Mutating an antibody Fv against a PepSY domain-containing protein

The target, from a PepSY domain-containing protein of Bryobacterales: MDSGSISPVVTSLAASAANSPKPSERMTEHRELIQAVRALNGAEVFGQDEELTFQLDRDTHRPVLRIVDRKTGEVLKQVPPESVLRWARRLNTP

The starting antibody Fv: VH: EVQLVESGGGLVQPGGSLRLSCAASGFDFDDYIMNWVRQAPGKGLEWVSWIIPLLNYTYYADSVKGRFTISRDNAKNSLSLQMNSLRDEDTAVYYCARESDSTDQGDMAVWGQGTTVTVSS VL: DIQMTQSPSSVSASVGDRVTITCRASQGIGNYLAWYQQKPGKAPKFLIYAASSLQSGVPSRFSGSGSGTDFTLTISSLQPEDFATYYCLQLYSRSFTFGGGTKVEIK

Predicted structure:
Amino acid sequence: MDSGSISPVVTSLAASAANSPKPSERMTEHRELIQAVRALNGAEVFGQDEELTFQLDRDTHRPVLRIVDRKTGEVLKQVPPESVLRWARRLNTP
Amino acid sequence: EVQLVESGGGLVQPGGSLRLSCAASGFDFDDYIMNWVRQAPGKGLEWVSWIIPLLNYTYYADSVKGRFTISRDNAKNSLSLQMNSLRDEDTAVYYCARESDSTDQGDMAVWGQGTTVTVSS
Amino acid sequence: DIQMTQSPSSVSASVGDRVTITCRASQGIGNYLAWYQQKPGKAPKFLIYAASSLQSGVPSRFSGSGSGTDFTLTISSLQPEDFATYYCLQLYSRSFTFGGGTKVEIK
Repeated sequence: MDSGSISPVVTSLAASAANSPKPSERMTEHRELIQAVRALNGAEVFGQDEELTFQLDRDTHRPVLRIVDRKTGEVLKQVPPESVLRWARRLNTP
Repeated sequence: EVQLVESGGGLVQPGGSLRLSCAASGFDFDDYIMNWVRQAPGKGLEWVSWIIPLLNYTYYADSVKGRFTISRDNAKNSLSLQMNSLRDEDTAVYYCARESDSTDQGDMAVWGQGTTVTVSS
Repeated sequence: DIQMTQSPSSVSASVGDRVTITCRASQGIGNYLAWYQQKPGKAPKFLIYAASSLQSGVPSRFSGSGSGTDFTLTISSLQPEDFATYYCLQLYSRSFTFGGGTKVEIK
């Protein structure tokens, strides 16, 4: 998966898994995070040349969130999942 | 250790301007939403403004819109509040505050000790 | 803006008393409510988030309850270090609003 070619559909893996009745809190957090990533990218919060990407760490299965350059795929910054949730909430508050 | 230190307070006449600064240390400054909160002498707390990191998405209390500007310099770990067209009612202790790690609601968990602004004729 | 009404504005109490402070929002705010403690000359201290969750390091005699419009902070057995002013804060809207404060004084 290349950061510069990530589509919202690719980042919706949690939506597929969420069709089953899973009690895991980890799945709940991933769904919220994926929605937050979509909201922030849809609002172009990072401008037109940058985007936020969602990945799971292969070893730990923890969310990894990165701001990347859309054209080059360069990782500009890794951001905490909790910050992404807070930013998306602020964007969506009444 | 996480620390916030405000500076730049002072005495200013009505209609004047003042710029407050908040120096942050002990955490990755550009991961956190930052706030200004003020407290007039003998009065309660009033939220003033917040700013999202990594871009200048900001919001202000109605009492200060158009007169105050929040900004941040992530390279210097510094938050600022530019205050213009100051009024007597802007007299207060001004606190900077960092959002909490414990919640996604934006609670202000880490506070500086404040800097005093006095607007007096 | 969402108005936050705290009551009472002050309360006189003795060490060991149960103290209850209320906060009412002018519209529903879910659980987007925090409680803060402030002593004279000091910055506010964060006590409770999400209406009822206790911040790390805060003594268990503090508890919060409520959702929607009516919220309560309770100190189950008042200690000498608890004499302070308490504020609620709504974080439901982009414009955050504190309550007017409740001063807890020694009787």

The site centred on a target helix that presented Arg86, Arg89 and Arg90 alongside the hydrophobic Trp87 and Leu91. Nearby lay Val45 and Phe46 in a loop, and the strand residues Ile67 and Lys77. The antibody met Lys77 with aspartates from CDR-H1 and covered the hydrophobic patch with CDR-H2, while CDR-H3 and the VL loops gathered around the arginines.

Antibody residues are marked VH or VL and numbered sequentially along each chain; residues without a chain label belong to the target. All structures and outcomes were computed, not measured, and may be mistaken.

Trial 1 changed VH serine 100 to arginine and VH glycine 106 to alanine. The serine had only grazed Arg86, and the glycine had made a backbone hydrogen bond to Arg90. The variant scored level with the start and was not kept. The new arginine remained peripheral, the alanine lost the hydrogen bond, and VH Glu99 moved its salt bridge from Arg86 to Arg90. The polar contacts seemed able to rearrange at little net cost.

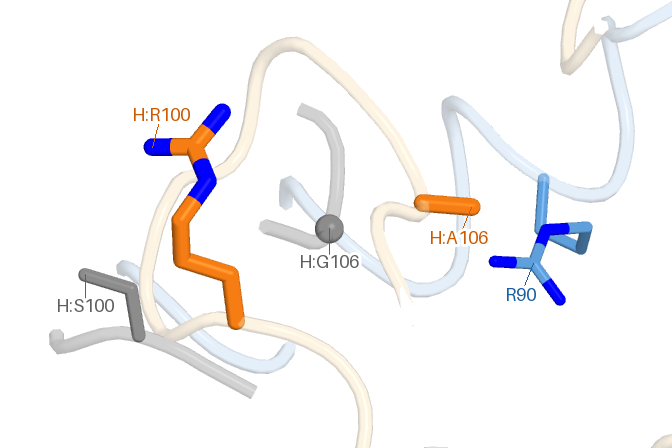
VH glycine 106 to alanine and serine 100 to arginine, with old side chains in gray, new ones in orange and target Arg90 in blue. These views use one predicted model apiece and draw its polar contacts as dashes; some don't hold up in repeat predictions, and the text doesn't count them.

In trial 2, VH proline 53 to leucine was paired with VH glutamate 99 to tryptophan. The proline had rested against Trp87, while the glutamate lay along Arg86 in a salt bridge. This scored below the start, and the complex could not be modelled reliably. Replacing an acid beside the arginines with a bulky neutral ring was a plausible cause, though the proline's share could not be separated.

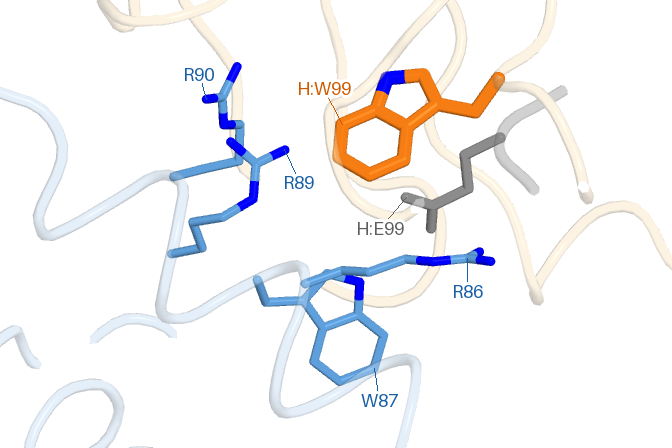
VH glutamate 99 to tryptophan, with target Arg86, Trp87, Arg89 and Arg90.

Trial 3 combined VH glutamate 99 to threonine, again replacing the partner of Arg86, with VL leucine 91 to tyrosine, at a residue that had a backbone hydrogen bond to Arg89. The pair scored below the start and gave no dependable binding geometry. Threonine and tryptophan differ greatly in size but both lack the charge, which suggested that the acid mattered, although neither was tested alone.

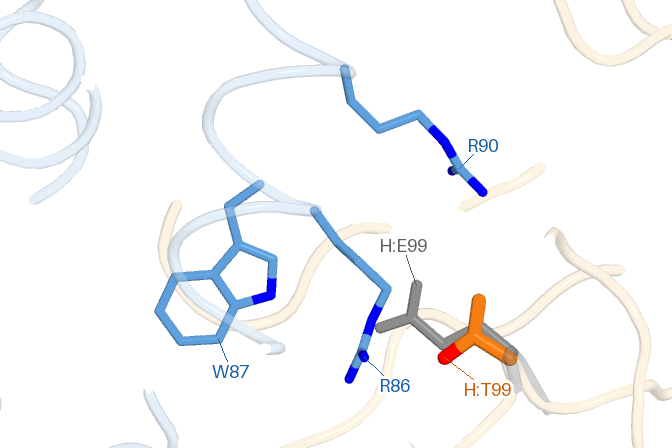
VH glutamate 99 to threonine, laid onto the earlier design's pose beside target Arg86, Trp87 and Arg90.

Trial 4 took VH glycine 106 to tryptophan and VL tyrosine 92 to valine. The glycine had its backbone bond to Arg90, and the tyrosine leaned on Pro94, just beyond the helix. The result scored below the start, with the antibody's placement uncertain. Tryptophan may have crowded a space that had accepted alanine, or valine may have been too small to stand in for the tyrosine ring.

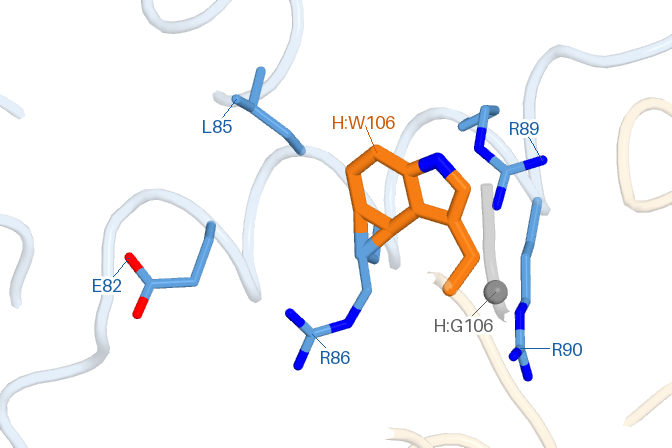
VH glycine 106 to tryptophan, with target Glu82, Leu85, Arg86, Arg89 and Arg90.

The mutations in trial 5 were VH leucine 54 to tyrosine and VL arginine 94 to proline. The leucine had touched Lys77 and Trp87; the arginine had lain against Thr93 and hydrogen-bonded to the backbone of target Leu91 and Thr93. This variant scored below the start, and its contacts could not be read with confidence. Proline cannot donate hydrogen bonds to the carbonyls at the end of a helix, so an anchor was probably lost. The larger tyrosine may also have fitted poorly.

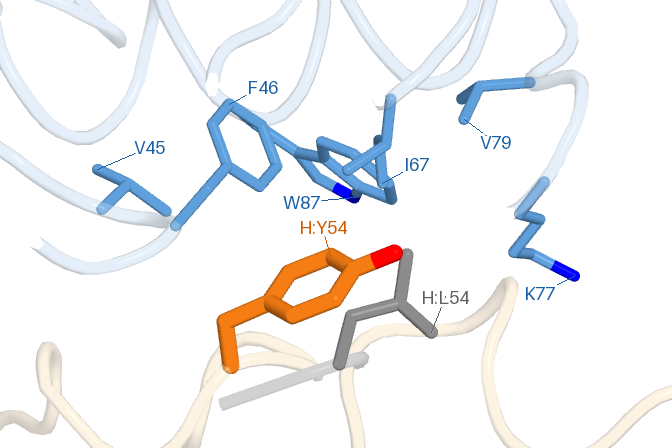
VH leucine 54 to tyrosine among target Val45, Phe46, Ile67, Lys77, Val79 and Trp87.

Trial 6 introduced VH glutamine 105 to tryptophan and VL arginine 94 to tryptophan. The glutamine had just reached Arg89, while the arginine held the backbone at the helix end. The design scored below the start and yielded no trustworthy pose. Both replacements of VL Arg94 had now accompanied a decline, consistent with a need for its long, flexible hydrogen-bond donor, though each came with a second mutation.

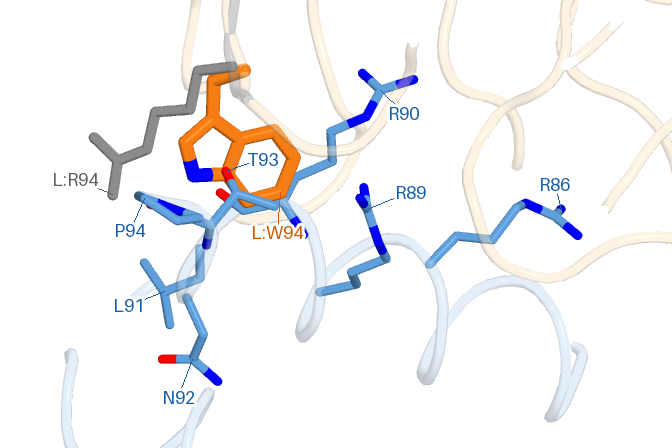
VL arginine 94 to tryptophan, superposed on the earlier design's pose, with target Arg86 and the stretch from Arg89 to Pro94.

For trial 7, the mutations were VH isoleucine 33 to arginine and VL tyrosine 92 to serine. The isoleucine had nestled against Trp87 and Arg90, and the tyrosine against Pro94. Together they scored below the start, leaving the binding mode unresolved. A positive charge so near the target's arginines would be expected to repel them, and removing the tyrosine ring could have contributed, as in trial 4.

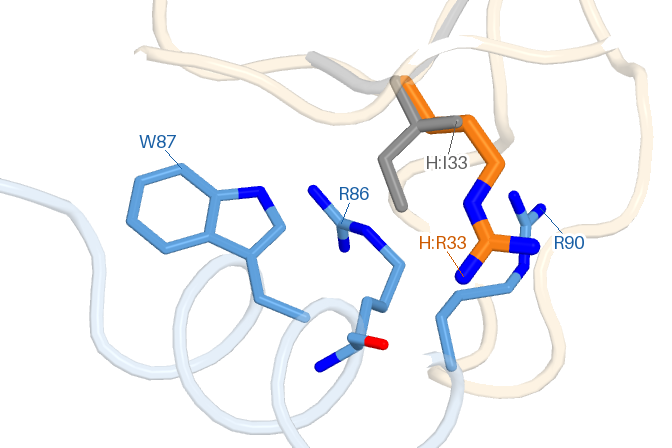
VH isoleucine 33 to arginine, placed on the earlier design's pose near target Arg86, Trp87 and Arg90.

Trial 8 changed VH aspartate 101 to serine and VH glutamine 105 to glutamate. The old residues had made only glancing contact with Arg86 and Arg89, respectively. This variant scored above the start and became the best design so far. The serine stayed marginal, but the glutamate lay against Arg89 and formed a salt bridge. VH Glu99 gained a bridge to Arg90 and VH Leu54 reached Ile67, while the losses included the bridge from VH Asp30 to Lys77. Net charge was unchanged, so the likely benefit lay in moving an acid to where it could reach an arginine.

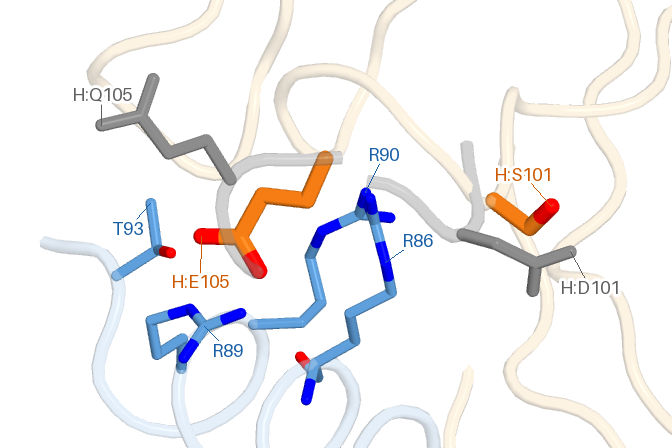
VH glutamine 105 to glutamate and aspartate 101 to serine, with target Arg86, Arg89, Arg90 and Thr93.

With both mutations carried forward, trial 9 changed only VH tryptophan 50 to asparagine, at a ring that had packed against Arg90. It scored far below the best design so far, and no reliable complex emerged. Here the loss belonged to a single residue. An indole offers arginine a broad surface for packing and cation–π attraction, which a small amide presumably could not supply.

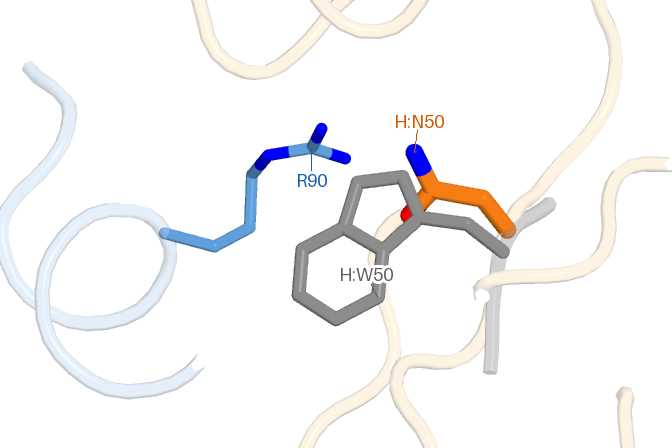
VH tryptophan 50 to asparagine beside target Arg90.

Trial 10 paired VH aspartate 30 to alanine with VH isoleucine 52 to threonine. By then the aspartate touched Lys77 without a salt bridge, and the isoleucine contacted Trp87 and Arg90. The variant scored far below the best design so far, with too uncertain a pose to interpret. A smaller, more polar residue against Trp87 may have loosened the central packing, though the lost charge near Lys77 could also have counted.

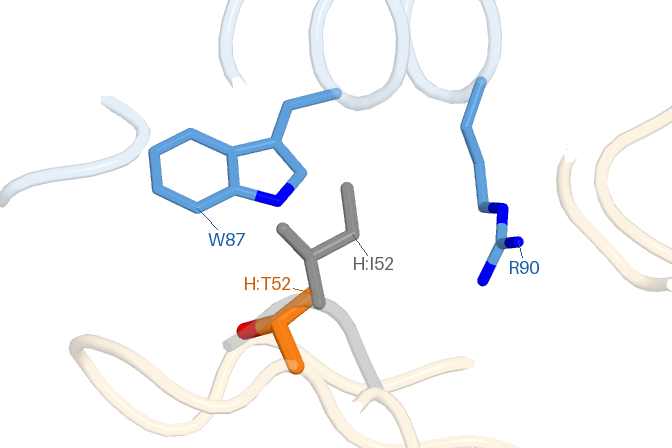
VH isoleucine 52 to threonine, with target Trp87 and Arg90.

Trial 11 brought VH leucine 55 to phenylalanine and VH methionine 108 to leucine. The old leucine had covered Val45, Phe46 and Trp87, whereas the methionine had no persistent target contact. The pair scored above the best design so far, and both were kept. Phenylalanine met the same partners and VH Leu108 remained out of steady contact. VH Leu54 traded Ile67 for Trp87, and hydrogen bonds appeared from VH Asp31 to Ser83 and VH Ser100 to Arg86. The ring probably filled the hydrophobic patch more fully, but an indirect effect of VH Leu108 remained possible.

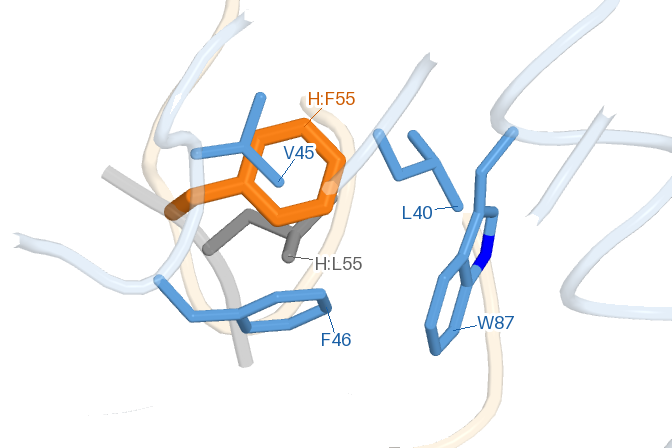
VH leucine 55 to phenylalanine, with target Leu40, Val45, Phe46 and Trp87.

Trial 12 changed VH phenylalanine 29 to isoleucine, at a CDR-H1 position with no lasting contact with the target. It scored far above the best design so far and took its place. The isoleucine made no steady contact either. VH Leu54 regained Ile67, while VH Pro53 left Trp87 and VH Ser100 lost a hydrogen bond to Arg86. These shifts did not explain so large a gain. This position usually points into the antibody, so it may have altered how the neighbouring loops sat.

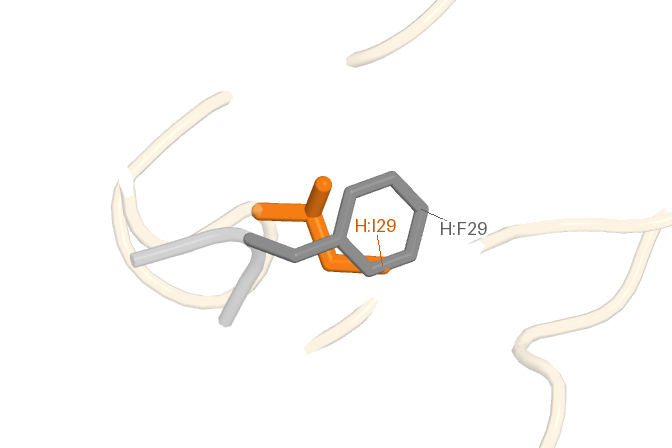
VH phenylalanine 29 to isoleucine, with no target residue near enough to be drawn.

On that background, trial 13 took VH tyrosine 57 to leucine, replacing a ring that rested on target Leu91. The variant scored about the same as its parent and was set aside. The leucine only brushed target Leu91, while VH Asp104 picked up contact with Arg89. Close packing at VH position 57 appeared to be dispensable.

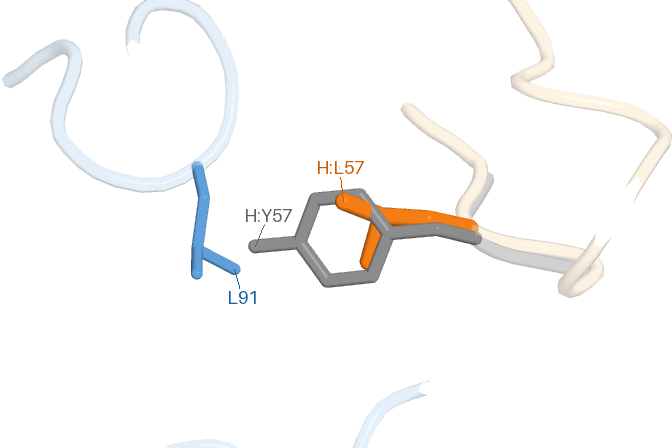
VH tyrosine 57 to leucine beside target Leu91.

Trial 14 combined VH serine 101 to aspartate, restoring the original residue, with VL phenylalanine 96 to aspartate. The serine had skimmed Glu82, Ser83 and Arg86, and the phenylalanine had packed against Arg90. This scored below the best design so far. VH Asp101 scarcely reached Arg86. VL Asp96 did form a salt bridge to Arg90, but that arginine lost its bridge to VH Glu99 and its packing with VH Ile52. The new acid apparently displaced an existing partner while removing an aromatic wall, although the reversion may have shared the blame.

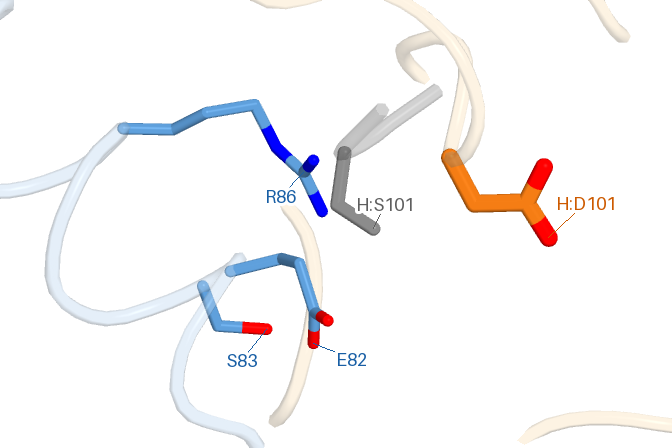
VH serine 101 to aspartate, with target Glu82, Ser83 and Arg86.

In trial 15, VH aspartate 30 to isoleucine accompanied VH phenylalanine 55 to isoleucine. The aspartate had lightly touched Lys77 and Trp87, while the phenylalanine by then spanned Val45, Phe46, Trp87 and target Leu91. The design scored far below the best so far. VH Ile30 packed against Lys77, but VH Ile55 kept only Val45 and Phe46, and neighbouring contacts with Pro80, Arg90 and Phe46 fell away. This fitted the idea that the ring tied the target's loop to its helix better than an aliphatic side chain. However, both trials that removed VH Asp30 had fallen steeply, so its charge could not be dismissed.

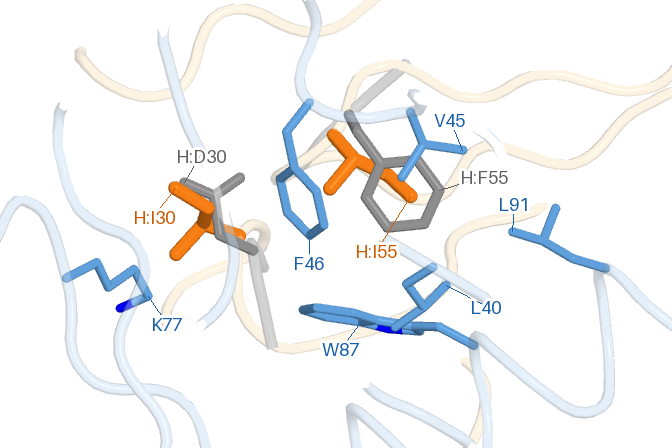
VH phenylalanine 55 to isoleucine and aspartate 30 to isoleucine, with target Leu40, Val45, Phe46, Lys77, Trp87 and Leu91.

Trial 16 changed VH tyrosine 57 to glutamate and VH glycine 106 to lysine. The tyrosine sat on target Leu91, and the glycine now only grazed Arg86. The variant scored on a par with the best design so far, which was retained. Each new residue kept its predecessor's contact. Both positions probably had enough access to solvent to accommodate a charge, even a positive one near Arg86.

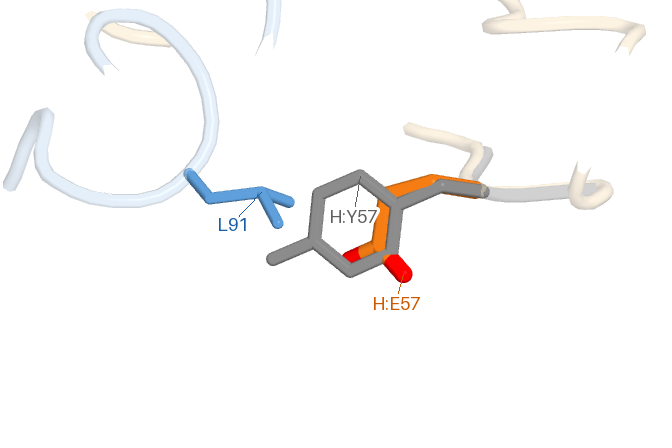
VH tyrosine 57 to glutamate beside target Leu91.

Trial 17 paired VH proline 53 to valine with VH aspartate 104 to proline. The old proline no longer had a steady target contact, and the aspartate lay at the fringe of Arg86 and Arg89. The result scored level with the best design so far and was not adopted. Contacts were essentially unchanged, suggesting that neither side chain carried much of the interface. In hindsight, this pointed tentatively to the replacement of VH Glu99 as the trouble in trial 2.

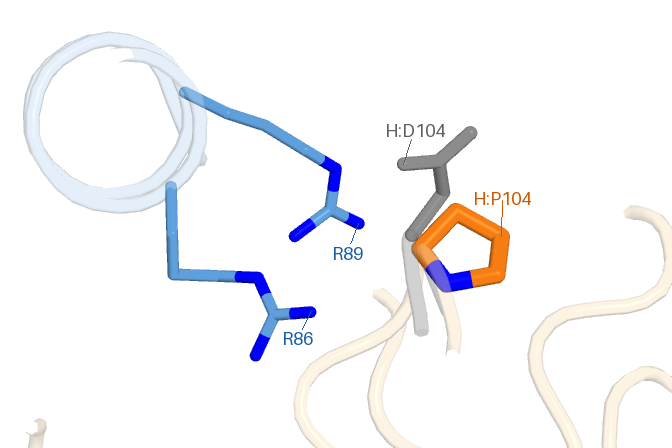
VH aspartate 104 to proline, with target Arg86 and Arg89.

The best design overall came from trial 12, scoring far above the start with a confidently predicted interface. VL was unchanged, and VH carried phenylalanine 29 to isoleucine, leucine 55 to phenylalanine, aspartate 101 to serine, glutamine 105 to glutamate and methionine 108 to leucine.

The final sequence: VH: EVQLVESGGGLVQPGGSLRLSCAASGFDIDDYIMNWVRQAPGKGLEWVSWIIPLFNYTYYADSVKGRFTISRDNAKNSLSLQMNSLRDEDTAVYYCARESSSTDEGDLAVWGQGTTVTVSS VL: DIQMTQSPSSVSASVGDRVTITCRASQGIGNYLAWYQQKPGKAPKFLIYAASSLQSGVPSRFSGSGSGTDFTLTISSLQPEDFATYYCLQLYSRSFTFGGGTKVEIK

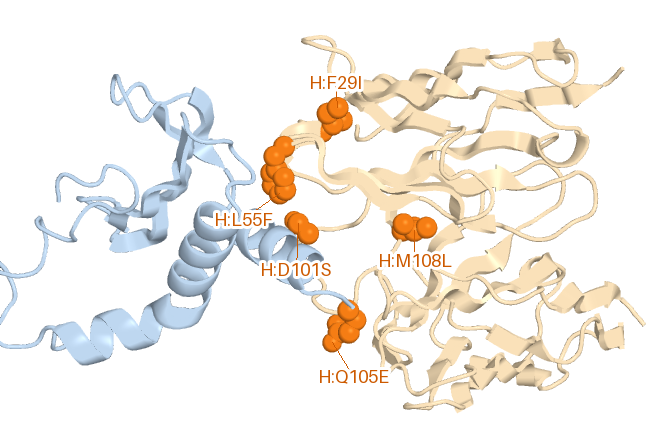
The whole final complex, with the target pale blue, the antibody pale orange and side chains that differ from the start as orange spheres.

The predictions favored a binder that covered the patch around Trp87 with hydrophobic side chains: aliphatic ones at VH Ile33, Ile52 and Leu54, and a ring at VH Phe55 reaching across to Val45 and Phe46. Arg90 was best served by aromatic packing from VH Trp50 and VL Phe96, with the clearest evidence for the tryptophan. Acids were favored where they could reach a partner, with VH Glu99 bridging Arg86 and Arg90 and the CDR-H1 aspartates facing Lys77. VH Glu105 arrived with a gain, although its bridge to Arg89 was not among the final model's main contacts. VL Arg94 supplied hydrogen bonds at the helix end, and behind the interface isoleucine was strongly preferred to phenylalanine at VH position 29.

VH positions 53, 57, 100, 104 and 106 accepted some substitutions without benefit. With the caution that most mutations came in pairs, the predictions argued against shrinking the central hydrophobic residues, trading the rings around Arg90 for polar groups, placing a positive charge at VH position 33, or giving up VH Asp30, VH Glu99 or VL Arg94.